User: What chemical problem does this site on a PD(D/E)XK endonuclease domain-containing protein pose for a nanobody?

Expert: It mixes hydrophobic side chains with charged ones and loop backbone, so a binder has to cover the greasy parts without burying polar groups unpaired. Every structure and binding outcome here is computed, and none of these binders has been made or tested.

User: Here are the sequences, each numbered sequentially rather than by an antibody scheme.

Target: MPVRNAVLKQTTLAAHKQLSYEQLLSAWLLSDGWEVLIPVIDHGKKTDLVVADDDSFYRIQVKSIQSKDESIRVENKWQGAKIDYVVYFSTLGDWGYITPAFTETNRPLNSPDHIRFSKHPSNFLKAFKRI

Starting nanobody: QVQLQESGGGLVQSGGSLRLSCAASRNINTFFHMGWYRQAPGNQRELVASIRSSGRIKYVDSVKGRFTISRDIAENTVYLQMNSLNPEDTAVYYCKGLLAEGGELDDYWGKGTQVTVSS

A model of the two together, with the target as the first chain:
């Protein structure tokens, strides 16, 4: 029987959840035949994964949100970095958002300029293929 | 409603320059990307240049080094500086933006502006 020997701190669990969404997104994209590149070190470029489409590369940042409140404001923490899209996953709800790399200091997560998806591969991929 | 309005087209001699402008009715940093397309008679509309919300730029090979896309976020305007024009650049030039509105992604197009390059 597997036993977790380490004490599970909340900060460690949050980091694991964040990493799990990066892996989930990668798996969804791979399952639809996308070429996915994972930076070993991002050098502060805020890129968690890269999707290649022929000669085009799309840098994606993945973030987790510990809220069911979709009106929460999200901060621009990529100012000056060359990311193309941000993908948010709620840890408490069955939804996420795809956003542009907006330049405001912050904006509501449920801004009408953002694309909502349910945490299901077909729903995410339907939205992703249009950007 | 989202509106895009082009300006700056016209008649120019071969080797000349023009600057196209696309004024948007929304903050241009809310588009996933914006760009310029052109259509000559009898041809399909083709990409010329695009700029993503990140500022990342793409050009079609035939205009690389001659055309420059840029934007002014404060003025909500995207530009296309066209240098070393030749008759093959003659077309109607369209501004396009990809934007989610009400949660639905859609392409928004300007009405187009004619660019004519004479020899």
């Amino acid at each position: 029987m597997p036993v977790r020997n380490a004490v599970l701190k909340q900060t460690t669990l949050a980091a694991h959840k964040q990493l799990s969404y990066e892996q989930l997104l990668s798996a969804w994209l791979l399952s639809d035949g996308w070429e996915v590149l994972i930076p070993v070190i991002d050098h502060g470029k805020k890129t968690d994964l890269v999707v290649a489409d022929d000669d085009s590369f799309y840098r994606i940042q993945v973030k987790s949100i510990q809220s069911k409140d979709e009106s929460i404001r999200v901060e621009n923490k990529w100012q000056g970095a060359k990311i193309d899209y941000v993908v948010y996953f709620s840890t408490l709800g069955d939804w996420g958002y795809i956003t542009p790399a907006f330049t405001e200091t912050n904006r509501p997560l449920n801004s009408p300029d953002h694309i909502r998806f349910s945490k299901h591969p077909s729903n995410f991929l339907k939205a992703f293929k249009r950007i | 409603q989202v509106q895009l309005q082009e300006s700056g087209g016209g008649l120019v001699q071969s080797g000349g320059s023009l600057r196209l402008s696309c004024a948007a009715s929304r903050n241009i940093n809310t588009f996933f990307h914006m760009g310029w397309y052109r259509q000559a008679p009898g041809n399909q509309r083709e990409l010329v240049a695009s700029i993503r919300s990140s500022g990342r730029i793409k050009y079609v090979d035939s205009v690389k080094g001659r055309f420059t896309i840029s934007r002014d976020i404060a003025e909500n305007t995207v530009y296309l500086q066209m240098n070393s024009l030749n008759p093959e650049d003659t077309a109607v030039y369209y501004c396009k933006g990809l934007l989610a509105e009400g949660g639905e992604l859609d392409d928004y197009w300007g009405k187009g502006t004619q660019v004519t390059v004479s020899s």

Does the binder attach better after T30N and H33M?

Expert: No, it is predicted to attach less well. In the starting design, T30 in CDR1 rests against target D113, while H33 only grazes target I131. The mutant has no reliable placement, so its contacts cannot explain the loss.

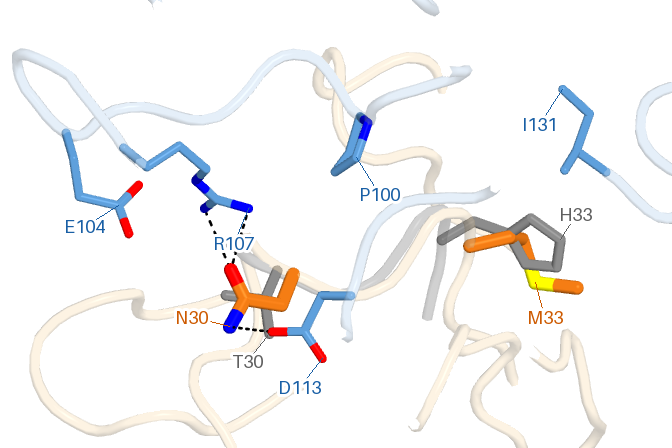
T30N and H33M near target D113 and I131, with old side chains gray, new ones orange and target residues blue. In every panel, a dashed line is a polar contact in that particular model; some don't hold up in repeat predictions, and the text doesn't count them.

User: Does the N29L, T30E, F32Y, E101M mutant bind more tightly than the parent sequence?

Expert: No, predicted binding is weaker, and the pose is uncertain. Leucine cannot keep N29's side-chain hydrogen bond to target T103, and glutamate puts negative charge near target D113. Tyrosine adds a hydroxyl where F32 nestles among target Y85, I98, T99, P100, I115 and I131. Any of these could hurt, while E101 in CDR3 has little contact to lose.

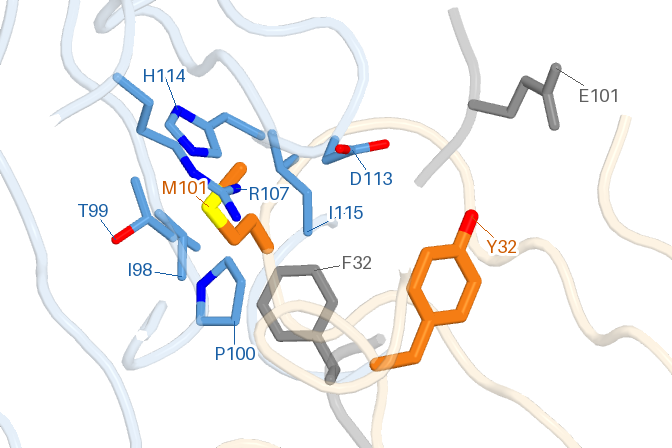
F32Y and E101M, overlaid on the parent pose, with target I98, P100, D113 and I115.

User: True or false: F31L with S54A makes a weaker binder.

Expert: True, as predicted, and no dependable pose emerges. F31 only brushes target P100, but S54 in CDR2 hydrogen-bonds to target D84. Alanine lacks the hydroxyl, which is a plausible cost.

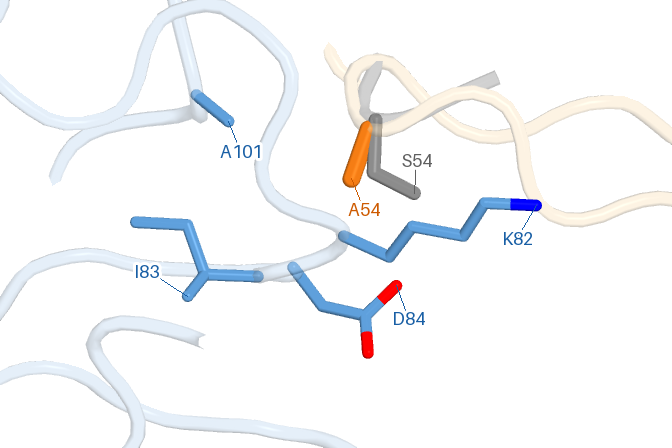
S54A, overlaid on the parent pose, beside target K82, I83 and D84.

User: Do T30L and L98F improve attachment?

Expert: No, the computed attachment is poorer. Leucine brings a purely hydrophobic group to target D113, and phenylalanine adds bulk where L98 in CDR3 meets target I131. Either might fit badly, but the mutant's position is too uncertain to tell.

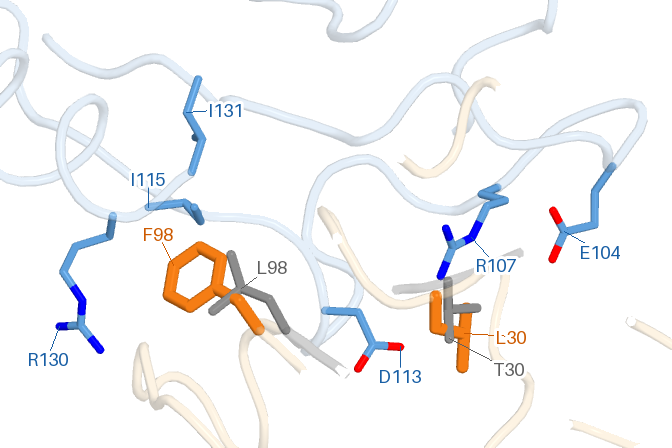
L98F and T30L near target D113, R130 and I131.

User: Is binding tighter with K58H and A100I?

Expert: No, it is expected to be weaker, again without a trustworthy pose. Binder K58 hardly reaches target S56, whereas A100 lies against target D113. A branched isoleucine may crowd that spot.

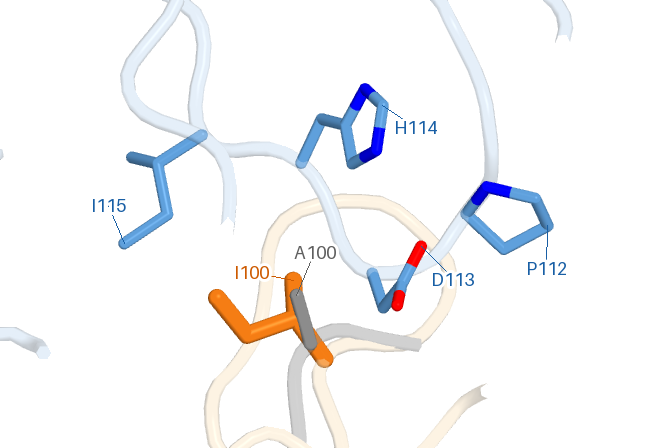
A100I beside target P112, D113 and H114.

User: True or false: L98G and L105I weaken binding.

Expert: True, according to the prediction, which leaves the placement unresolved. Glycine removes the side chain touching target I131. Binder L105 lies against target I115, R130 and I131, and its backbone hydrogen-bonds to R130. Isoleucine branches closer to the backbone and may disturb that fit.

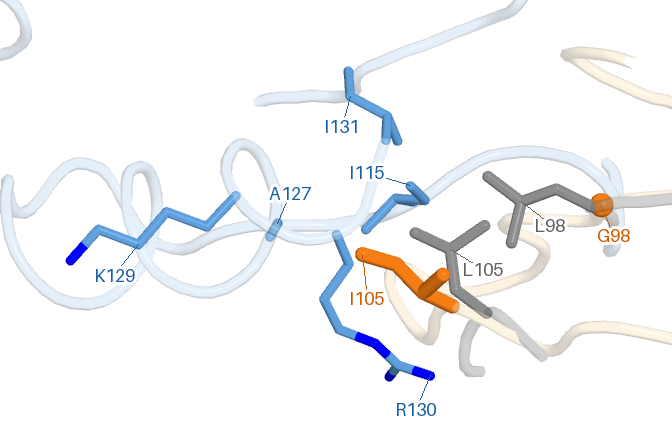
L105I and L98G, overlaid on the parent pose, near target I115, R130 and I131.

User: Does the binder attach better after S53W, S54V, L98Q and A100P?

Expert: No, modelled attachment is worse, with no settled pose. The serines' hydroxyls go, where S53 bonds to the backbone of target A101 and S54 to target D84. Glutamine makes the contact with target I131 polar, and proline constrains CDR3 near target D113. Their effects cannot be separated.

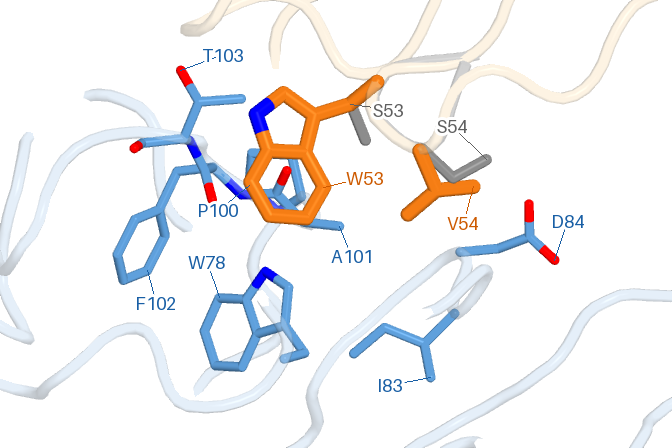
S53W and S54V, overlaid on the parent pose, near target I83, D84 and A101.

User: Does the S53G, G103H mutant bind more tightly?

Expert: Yes, it is predicted to bind more tightly, and both replacements enter the parent sequence. G103 in CDR3 scarcely touches the target. Histidine there lies against target N110, P112 and R116, hydrogen-bonds to the backbone of S111 and H114, and pairs backbone to backbone with P112. G53 gives up the bond to target A101. The histidine's new contacts probably outweigh that loss, though neither replacement appears alone.

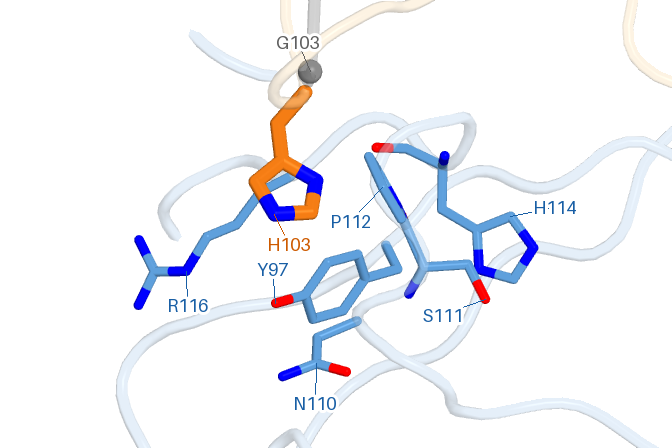
G103H among target N110, S111, P112, H114 and R116.

User: True or false: S54T with G102H makes a weaker binder.

Expert: False, its predicted binding barely shifts, so the parent sequence stays. Threonine keeps a hydroxyl and the bond to target D84, and adds contact with I83. Binder position 102 bonds to target P112 through its backbone, which histidine does just as glycine does.

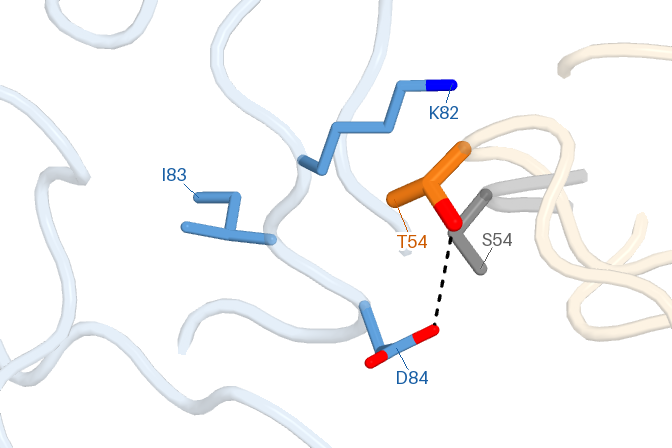
S54T beside target K82, I83 and D84.

User: Do N29S and G102N improve attachment?

Expert: Yes, computed attachment improves, and both are kept. S29 retains the hydrogen bond to target T103 and also settles against it, so the shorter side chain may allow a closer approach. N102 keeps the same backbone bond to target P112, and the contacts show no gain of its own.

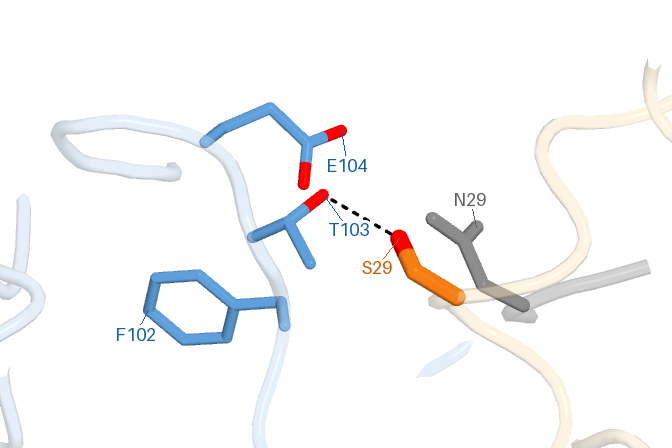
N29S near target F102, T103 and E104.

User: Is binding tighter with F31E and R56N?

Expert: No, predicted binding is weaker. In the current parent sequence, binder R56 only skims target F57, and asparagine gains a hydrogen bond to D84. Position 31 stays marginal to target P100. The contacts do not explain the loss, although both replacements make the binder more negative near an acidic surface.

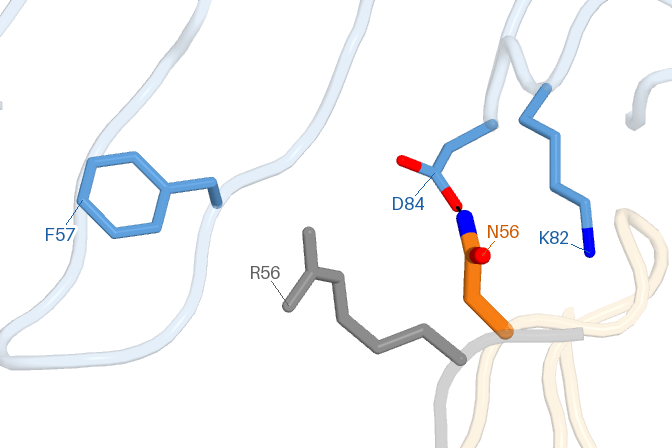
R56N near target F57, K82 and D84.

User: True or false: F31R, S54L and D106Y weaken binding.

Expert: True, it is predicted to become far weaker, with no credible pose. Binder F31 and D106 only graze target P100 and R130 respectively, but leucine removes the hydroxyl serving target D84. Alanine, valine and leucine at 54 all occur in weaker mutants while threonine is tolerated. That suggests the hydroxyl matters, though each comes with other replacements.

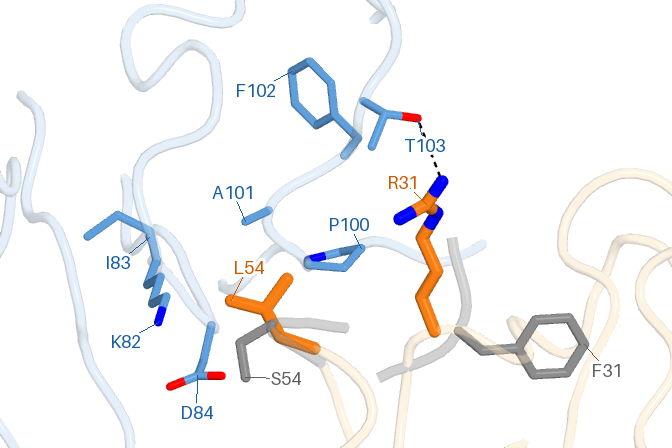
S54L and F31R near target I83, D84 and P100.

User: Does the binder attach better after T30S, I57T and D106Q?

Expert: Yes, it is expected to attach better, and all three carry forward. T30 touches the target only lightly in this parent sequence, whereas S30 hydrogen-bonds to target R107 and D113. Binder R26 also gains a salt bridge to D113. Neither T57 nor Q106 makes lasting contact, so the visible gain is in CDR1, though they could contribute indirectly.

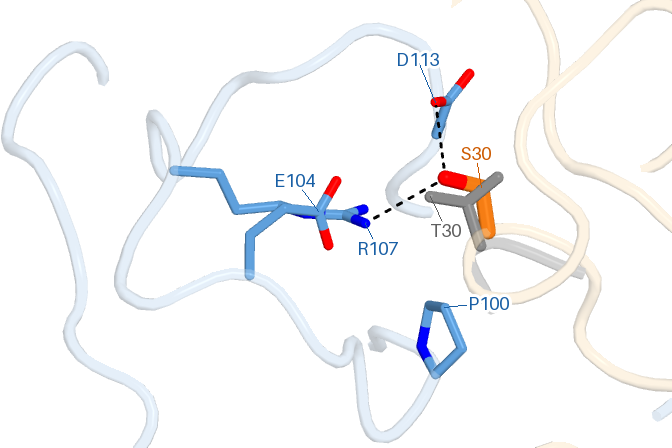
T30S near target E104, R107 and D113.

User: Does the S30H, F31Y, R56I, E101V mutant bind more tightly?

Expert: Yes, modelled binding is tighter, and this becomes the parent sequence. H30 hydrogen-bonds to target E104 and D113 and lies against both and R107, plausibly because its ring spans the charged cluster. Binder S29 gains contact with target F102 and the T103 backbone, and S54 gains a backbone bond to I83. Y31 and V101 remain peripheral. R56, which now has a salt bridge to target D84 and a bond to the K82 backbone, loses both as isoleucine, but its repulsion with target R59 goes too.

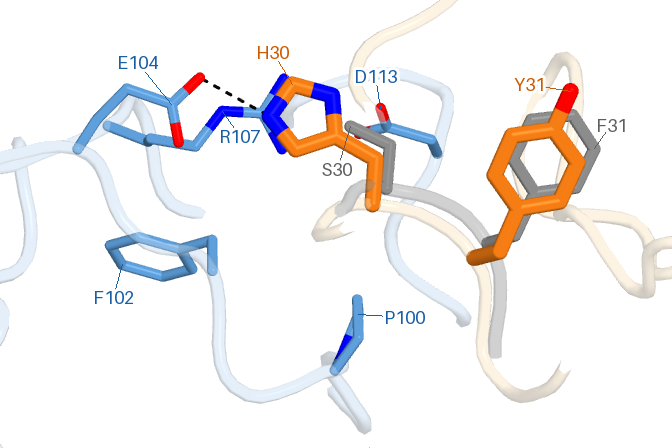
S30H and F31Y near target P100, E104, R107 and D113.

User: True or false: S29F, G53F, V101L and Q106D make a weaker binder.

Expert: True, predicted binding is far weaker, and none is kept. F29 still touches target T103 but loses serine's hydrogen bonds and its contact with F102. Binder N27 and H30 also lose their bonds to target E104. F53 gains contact with target P100 and A101, while L101 and D106 scarcely reach the target. The bulky rings may push CDR1 off its polar partners.

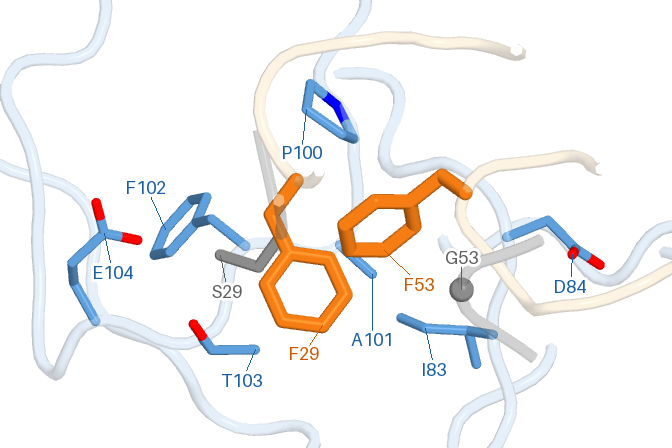
S29F and G53F near target P100, A101, T103 and E104.

User: Which design is best overall?

Expert: The one carrying N29S, T30H, F31Y, S53G, R56I, I57T, E101V, G102N, G103H and D106Q. It is predicted to bind far better than the start, with a confidently modelled interface.

Final nanobody: QVQLQESGGGLVQSGGSLRLSCAASRNISHYFHMGWYRQAPGNQRELVASIRGSGITKYVDSVKGRFTISRDIAENTVYLQMNSLNPEDTAVYYCKGLLAVNHELQDYWGKGTQVTVSS

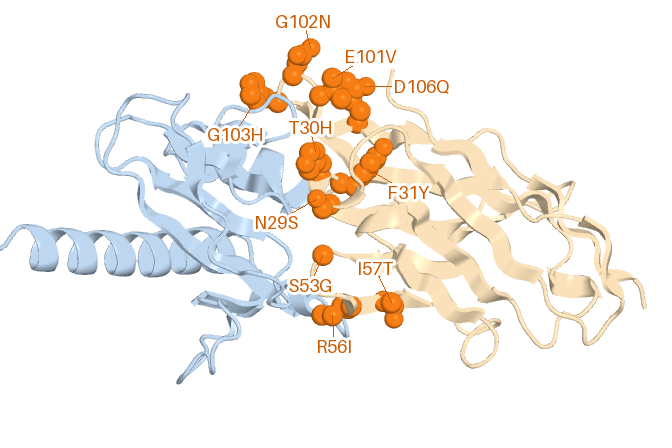
The final complex, with the target pale blue, the binder pale orange and side chains that differ from the start as orange spheres.

User: What does this target want from a binder?

Expert: The predictions favor hydrophobic contacts ringed by hydrogen bonds, though most evidence comes from combined replacements. Binder F32 covers the patch around target I98 and I115, with L98 and L105 against I131. Small, polar S29 serves target T103, H30 spans E104 and D113, and H103 engages the loop from N110 to H114. Target D84 pairs with a hydroxyl at binder 54 and with R52, which is never varied.

The predictions favor keeping binder 53 and 100 small and leaving F32 and both leucines intact. They argue against hydrophobic side chains at 29 or 54, leucine or glutamate at 30, and charge at 31. Extra contact does not help if it costs the surrounding hydrogen bonds.